Designing a minibinder against a galactitol-specific phosphotransferase IIB component

The target is the galactitol-specific phosphotransferase enzyme IIB component from Clostridium sp. D5: MKEMQIMKKIVVACGSGIATSTTVASAIRELCAEERIPVKIESIDLKNLENEIQGADIYVGIINAAEIDKTGVKYGVETINGIPFLTGVGIEEEFEKLKKILLK

The starting binder: SNIAKEIEKILDFIKDKLINVEEAEEDGDPEELLKDLKDFIDLLEDIIKYNDKRLDKKVFRKMDKQLKKFLKNVKKEYKDLKKENN

Co-folded model of the target and the binder:
Amino acid sequence: MKEMQIMKKIVVACGSGIATSTTVASAIRELCAEERIPVKIESIDLKNLENEIQGADIYVGIINAAEIDKTGVKYGVETINGIPFLTGVGIEEEFEKLKKILLK
Amino acid sequence: SNIAKEIEKILDFIKDKLINVEEAEEDGDPEELLKDLKDFIDLLEDIIKYNDKRLDKKVFRKMDKQLKKFLKNVKKEYKDLKKENN
Repeated sequence: MKEMQIMKKIVVACGSGIATSTTVASAIRELCAEERIPVKIESIDLKNLENEIQGADIYVGIINAAEIDKTGVKYGVETINGIPFLTGVGIEEEFEKLKKILLK
Repeated sequence: SNIAKEIEKILDFIKDKLINVEEAEEDGDPEELLKDLKDFIDLLEDIIKYNDKRLDKKVFRKMDKQLKKFLKNVKKEYKDLKKENN
């Protein structure tokens, strides 16, 4: 049981530059490491979303909640709001949502 | 309730600046991007100063922690871009 653990892939995308997606990805990595949850996290340019979202289990979007939901439906991926990881506001609640997806 | 509305305003300010930076990225003009990143740095610094008086509240402590990390990354992006374009 423990020897077969499927590592989930997280794609973090933002059109507002590398600092934003880097900060979000770093926060998620730190939280996952504290709980020893293995993940693959990629920070991507939003222009490359269609190519990079292939094989992803989770999409983390940052600016527009409606865009995040549309992306989730379009590509059939679970979605997470990146703002809590960027700002610290609501980070525990959003991470609990993320954990439930990661540990399925 | 007053704290929740305050936080909503702070988040709206951050989102507005993220949109400005996103638009500058799409335009491909380094001078515009540098200006918008500087404005973003100024906003984040103002928010952190405001929050420093309110660290008795858990939500402001959590925000302070993450925004300082974010600010560090924005400053790095600004510095790197400025070096290459000046």

Every structure and binding effect here is computed rather than measured.

1. Q: What do V21Q and E25L do in the binder's first helix?
A: The variant comes out far behind the starting design in the prediction. Binder Val21 rests on target Ser16, and Glu25 grazes the Gly15–Gly17 loop. With polar and nonpolar character exchanged at these sites, no reliable complex emerges, and neither change can be singled out.

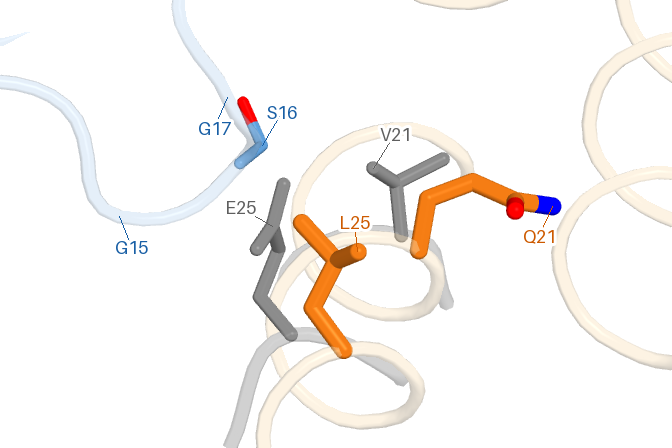
E25L and V21Q overlaid on the earlier pose near Gly15, Ser16 and Gly17, with old side chains gray, new ones orange and target residues blue. Here and below, any dashes link polar atoms that lie close in one sampled model; a bond that most other predictions lack is treated as absent in the text.

2. Q: How about I14H with E77Q?
A: Predicted binding is much weaker. Binder Ile14 only brushes target Thr87, while Glu77, in the third helix, lies against target Ile18 and Ala19 and hydrogen-bonds to the latter's backbone. The variant cannot be placed with confidence, so contacts do not reveal which change is responsible.

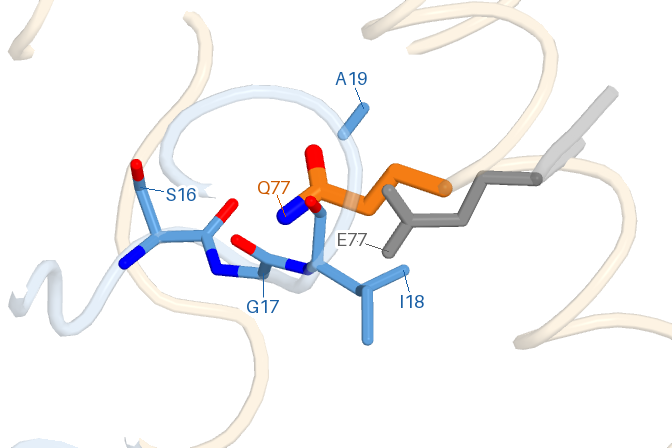
E77Q overlaid on the earlier pose beside target Ser16 to Ala19.

3. Q: What follows from I19L and L67Q?
A: The modelled interaction gets far weaker. Yet binder Leu19 sits more closely on target Ile63, and Gln67 keeps leucine's contact with target Thr87 while adding a backbone hydrogen bond. Binder Glu77 loses target Ile18. Burying a polar amide may cost more than its bond repays, though the pairing leaves this uncertain.

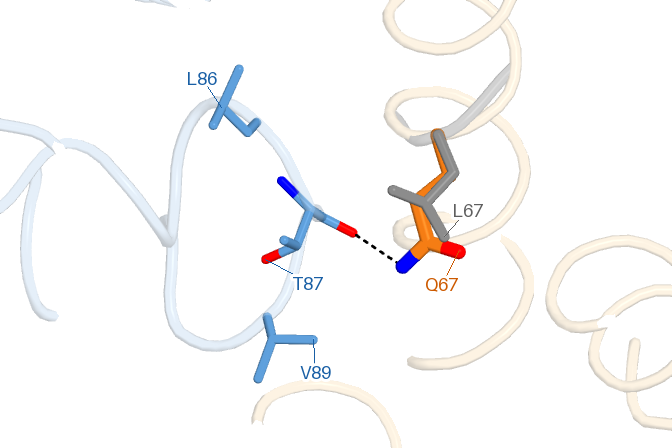
L67Q with target Leu86, Thr87 and Val89.

4. Q: What if L18I accompanies Q66R?
A: The prediction is essentially unchanged. Binder Ile18 keeps target Ile63 but loses Ser16. Arg66 still lies along target Thr87, Gly88 and Ile91, trading glutamine's hydrogen bond to the Phe85 backbone for a salt bridge with Glu30. Gains and losses may cancel, and the starting design remains the current lead.

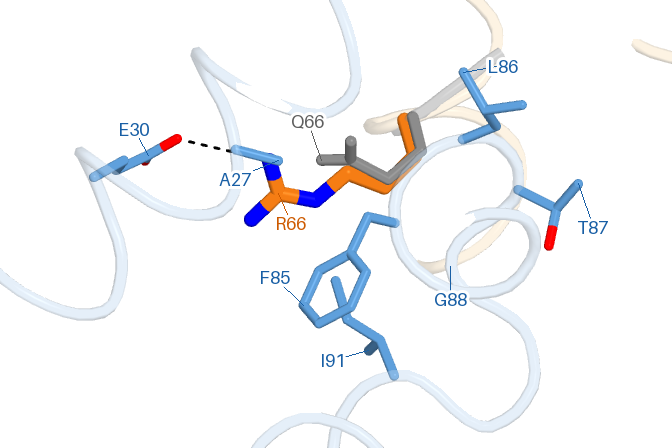
Q66R among target Glu30, Phe85, Thr87, Gly88 and Ile91.

5. Q: And L18Y with Q66M, at the same positions?
A: This pair is computed to be strongly unfavorable, with no dependable pose. Tyrosine may crowd the space binder Leu18 fills between target Ser16 and Ile63, and methionine cannot reproduce Gln66's hydrogen bond to target Phe85. Either could contribute.

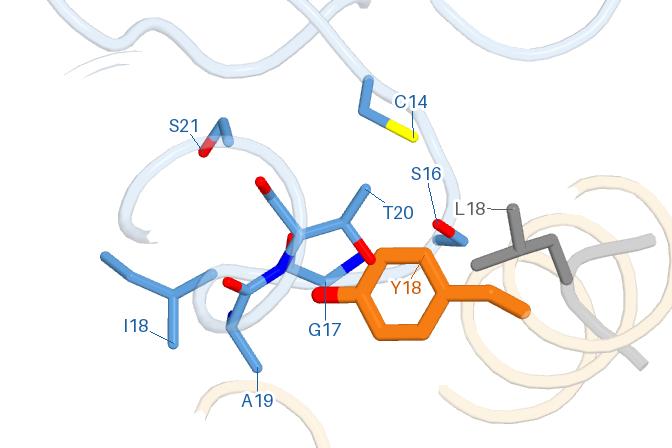
L18Y overlaid on the earlier pose near target Cys14 and Ser16 to Thr20.

6. Q: Where do I19V and E77R leave the design?
A: Far behind in the prediction. Binder Val19 makes no lasting target contact, and Arg77 merely grazes target Gly17, giving up Ile18 and the Ala19 backbone bond. Binder Glu22 and Glu25 gain loop contacts as Val21 loses one. Arginine plausibly fits poorly here, although it is not tested alone.

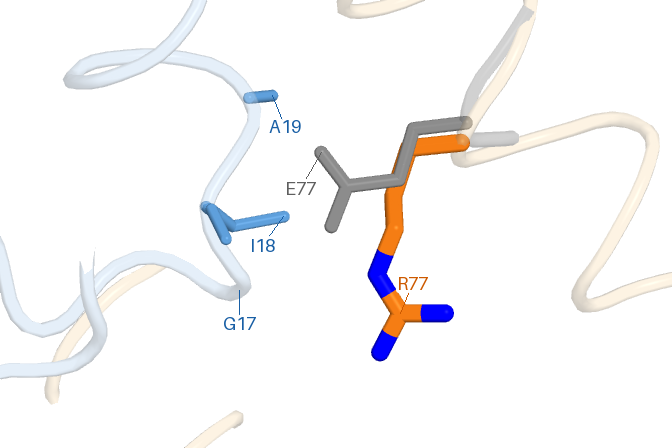
E77R beside target Gly17, Ile18 and Ala19.

7. Q: What does K15L do by itself?
A: Predicted binding stays about level. Binder Lys15 leans on target Ile83, whereas leucine only skims Ile63. The Ile83 contact therefore seems dispensable, but the change is not kept.

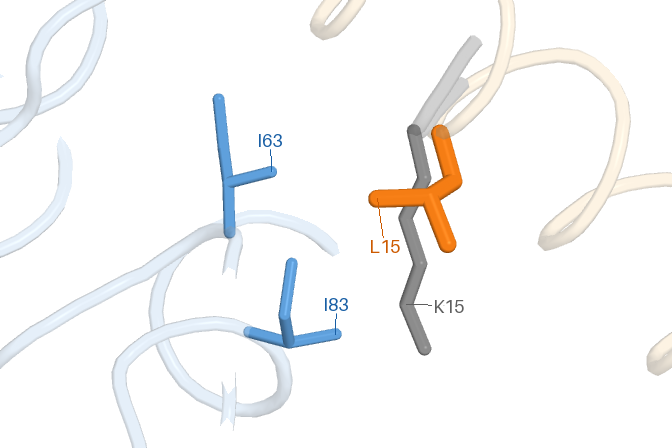
K15L with target Ile63 and Ile83.

8. Q: What does E77Q do by itself?
A: It comes out ahead in the prediction and becomes the current lead. Binder Gln77 retains both the contact with target Ala19 and the hydrogen bond to its backbone. A neutral amide of the same reach may be cheaper to shield from water than a carboxylate. This also points to I14H as the likely problem in variant 2.

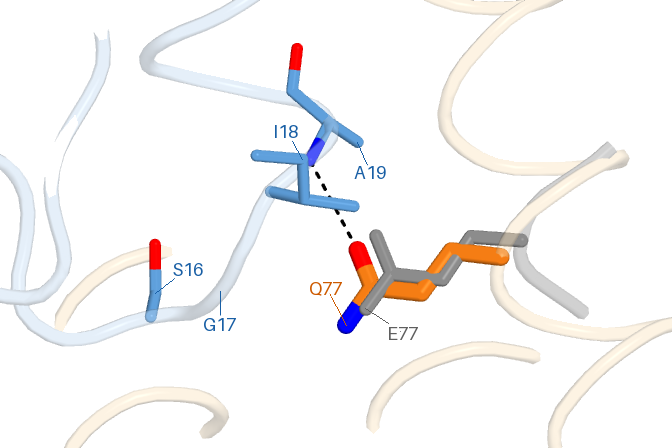
E77Q beside target Ser16 to Ala19.

9. Q: With Gln77 in place, what do E22A and K62L bring?
A: The modelled interaction gets stronger, and both carry forward. Binder Ala22 touches target Ser16 without glutamate's contacts to Gly15 and Ile63, and binder Leu18 regains Ser16. Leu62 gives up lysine's salt bridge to target Glu92 and only brushes that region. Removing charges from the interface may help, but the credit cannot be divided.

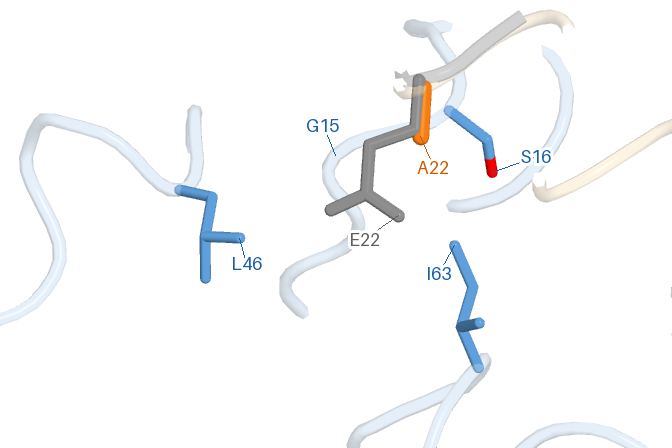
E22A with target Gly15, Ser16, Leu46 and Ile63.

10. Q: How do A22S and F70N fare?
A: Predicted binding is far weaker. Binder Ser22 scarcely reaches the target. Phe70 spans target Ala19, Thr20, Thr23 and Leu86, whereas asparagine keeps only Leu86, and binder Leu18, Leu67 and Val74 also lose contacts. Losing the ring's broad nonpolar surface is the likelier cause, though unproven.

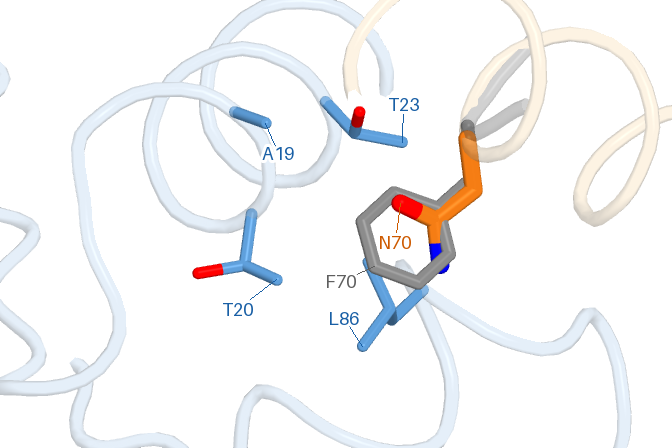
F70N with target Ala19, Thr20, Thr23 and Leu86.

11. Q: What happens with E25R and D36R?
A: The pair is computed to be favorable and joins the current lead. Where glutamate only grazed the loop, binder Arg25 lies on target Ser16 and Gly17, hydrogen-bonds to the Gly15 backbone and forms a salt bridge with Asp45. Binder Gln77 gains a bond to the Ser16 backbone, while some packing shifts elsewhere. Position 36, in the binder's second helix, makes no steady contact before or after. Contacts thus suggest Arg25, though a charge effect from Arg36 remains possible.

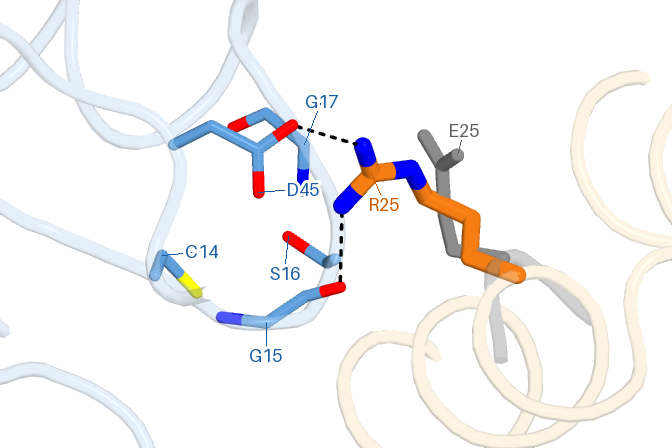
E25R with target Cys14 to Gly17 and Asp45.

12. Q: What is the effect of N73Q?
A: The prediction hardly moves, so Asn73 stays. The longer amide still rests on target Ala19 but loses the hydrogen bond to Thr23, suggesting that this bond contributes little.

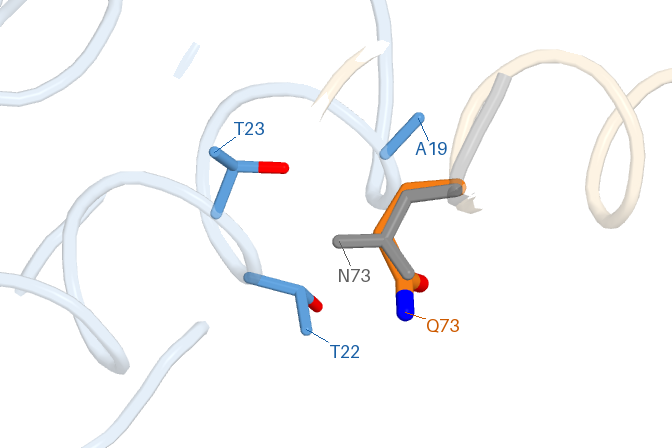
N73Q with target Ala19, Thr22 and Thr23.

13. Q: And the effect of Q77N?
A: The modelled interaction gets much weaker. Binder Gln77 bonds to the backbones of target Ser16 and Ala19; asparagine, one methylene shorter, loses those bonds and hardly reaches Ala19. Binder Leu18 also loses target Leu86, and Phe70 loses Ala19. Reach appears crucial here.

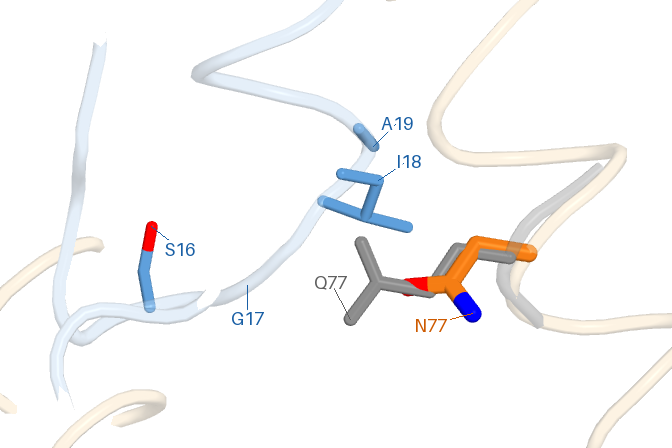
Q77N beside target Ser16 to Ala19.

14. Q: What about K79A?
A: It is computed to be roughly neutral and is not kept. At this site in the binder's third helix, neither lysine nor alanine steadily touches the target.

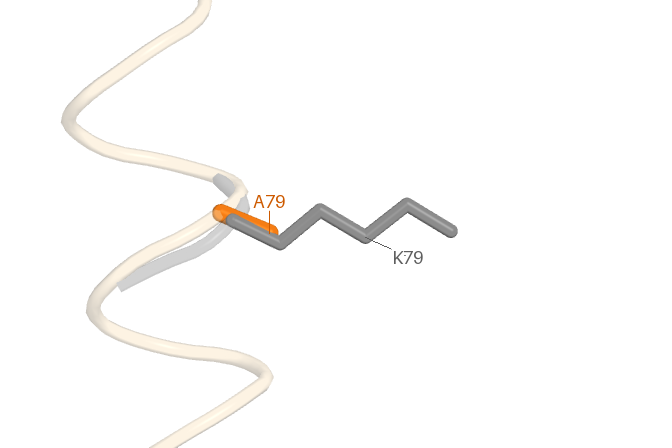
K79A, with no target residue near enough to draw.

15. Q: What comes of L18F with M63D?
A: The variant falls far behind in the prediction, without a trustworthy pose. Binder Leu18 nestles among target Thr20, Ile63 and Leu86, where a ring may not fit. Aspartate puts a charge where binder Met63 meets nonpolar target Val89. Both are plausible liabilities.

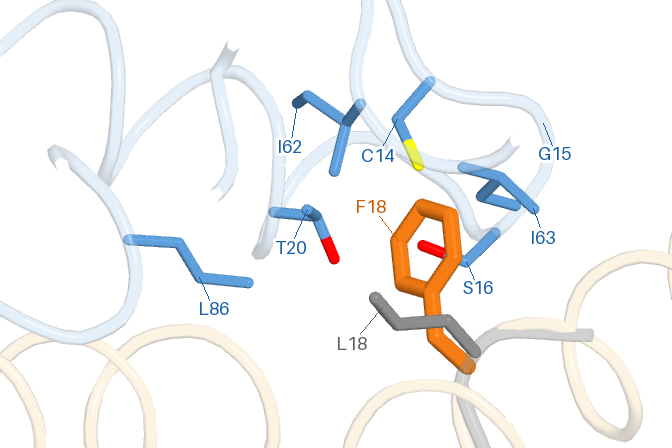
L18F overlaid on the earlier pose near target Ser16, Thr20, Ile63 and Leu86.

16. Q: How does the design respond to E23D and Q66Y?
A: Predicted binding is much weaker, and no convincing complex forms. Binder Glu23 has no regular target contact, while Gln66 bonds to the target Phe85 backbone and lies on Thr87 and Gly88. A rigid ring may fit worse than flexible glutamine or arginine, but aspartate could also destabilize the first helix.

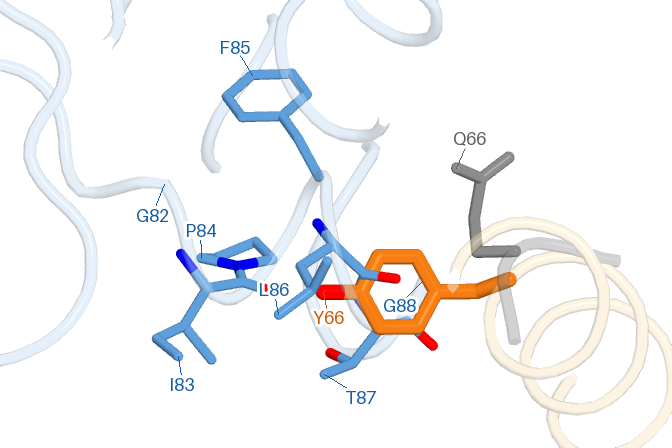
Q66Y overlaid on the earlier pose near target Gly82 to Gly88.

17. Q: What does M63G do?
A: It is computed to be highly unfavorable. Binder Gly63 makes a backbone-to-backbone hydrogen bond with target Thr87, but methionine's packing on Val89 disappears. Binder Leu18, Lys58 and Leu62 also lose target Leu86, Glu92 and Gly88, respectively. Nonpolar bulk seems to support this region, and glycine may loosen the helix too.

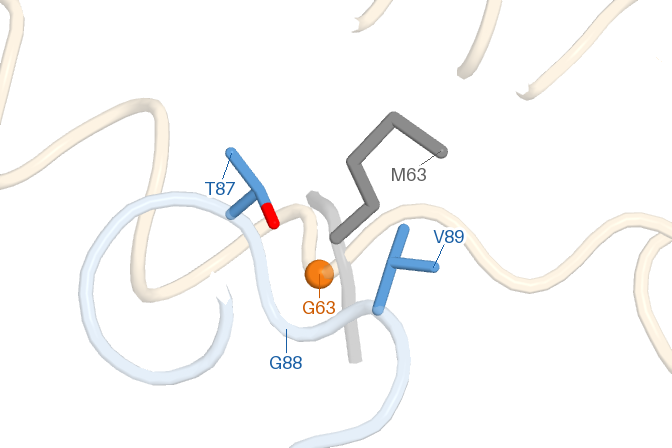
M63G with target Thr87, Gly88 and Val89.

18. Q: What do I7V and K58R do together?
A: The modelled interaction is about the same, and neither is kept. Binder Val7 meets target Val89 as isoleucine does, and Arg58 preserves lysine's salt bridge with target Glu92. Similar chemistry apparently does the same job.

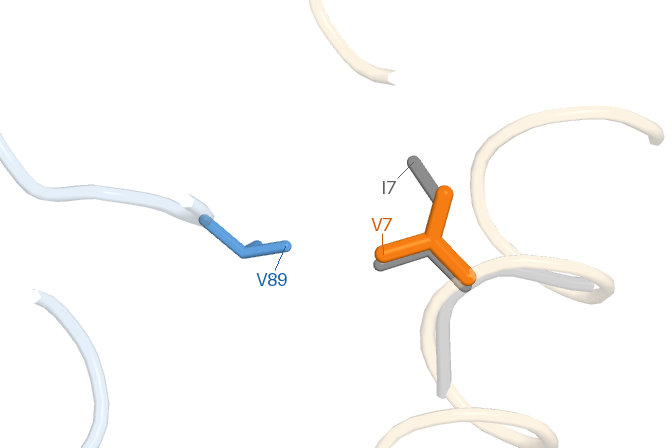
I7V beside target Val89.

The best design is variant 11, carrying E22A, E25R, D36R, K62L and E77Q. Its modelled interface is confident, and it comes out far ahead of the start in the prediction: SNIAKEIEKILDFIKDKLINVAEAREDGDPEELLKRLKDFIDLLEDIIKYNDKRLDKKVFRLMDKQLKKFLKNVKKQYKDLKKENN

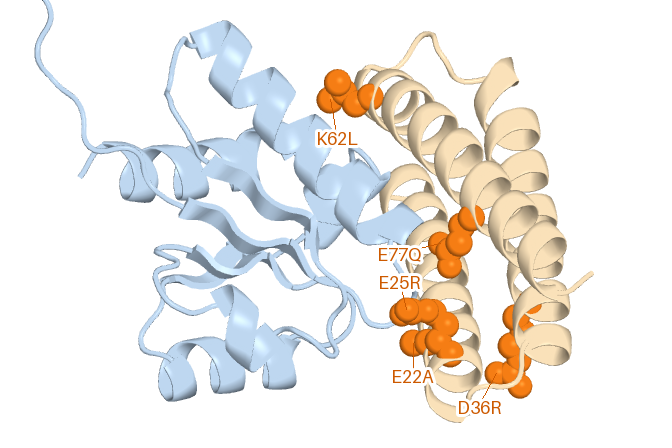
The final complex, with the target pale blue, the binder pale orange and side chains that differ from the start as orange spheres.

What does this target want? The predictions favor nonpolar packing flanked by polar side chains long enough to reach its backbone. Binder Phe70 covers target Ala19, Thr20, Thr23 and Leu86; aliphatic Leu18 sits against Thr20, Ile63 and Leu86; and Ile7, Leu11 and Met63 gather around Val89.

Around the target's Gly15–Ala19 stretch, the predictions favor glutamine at binder position 77 and, from paired changes, small Ala22 and an Arg25 that reaches target Asp45. Binder position 66 accommodates glutamine or arginine, long hydrogen-bond donors, while positions 15, 73 and 79 tolerate the substitutions tried.

The clearest things to avoid are shortening Gln77 and stripping the side chain from Met63. Paired changes also argue, less firmly, against aromatic rings at binder positions 18 and 66 and polar replacements at 14, 21, 63, 67 and 70. A new hydrogen bond does not by itself promise stronger predicted binding.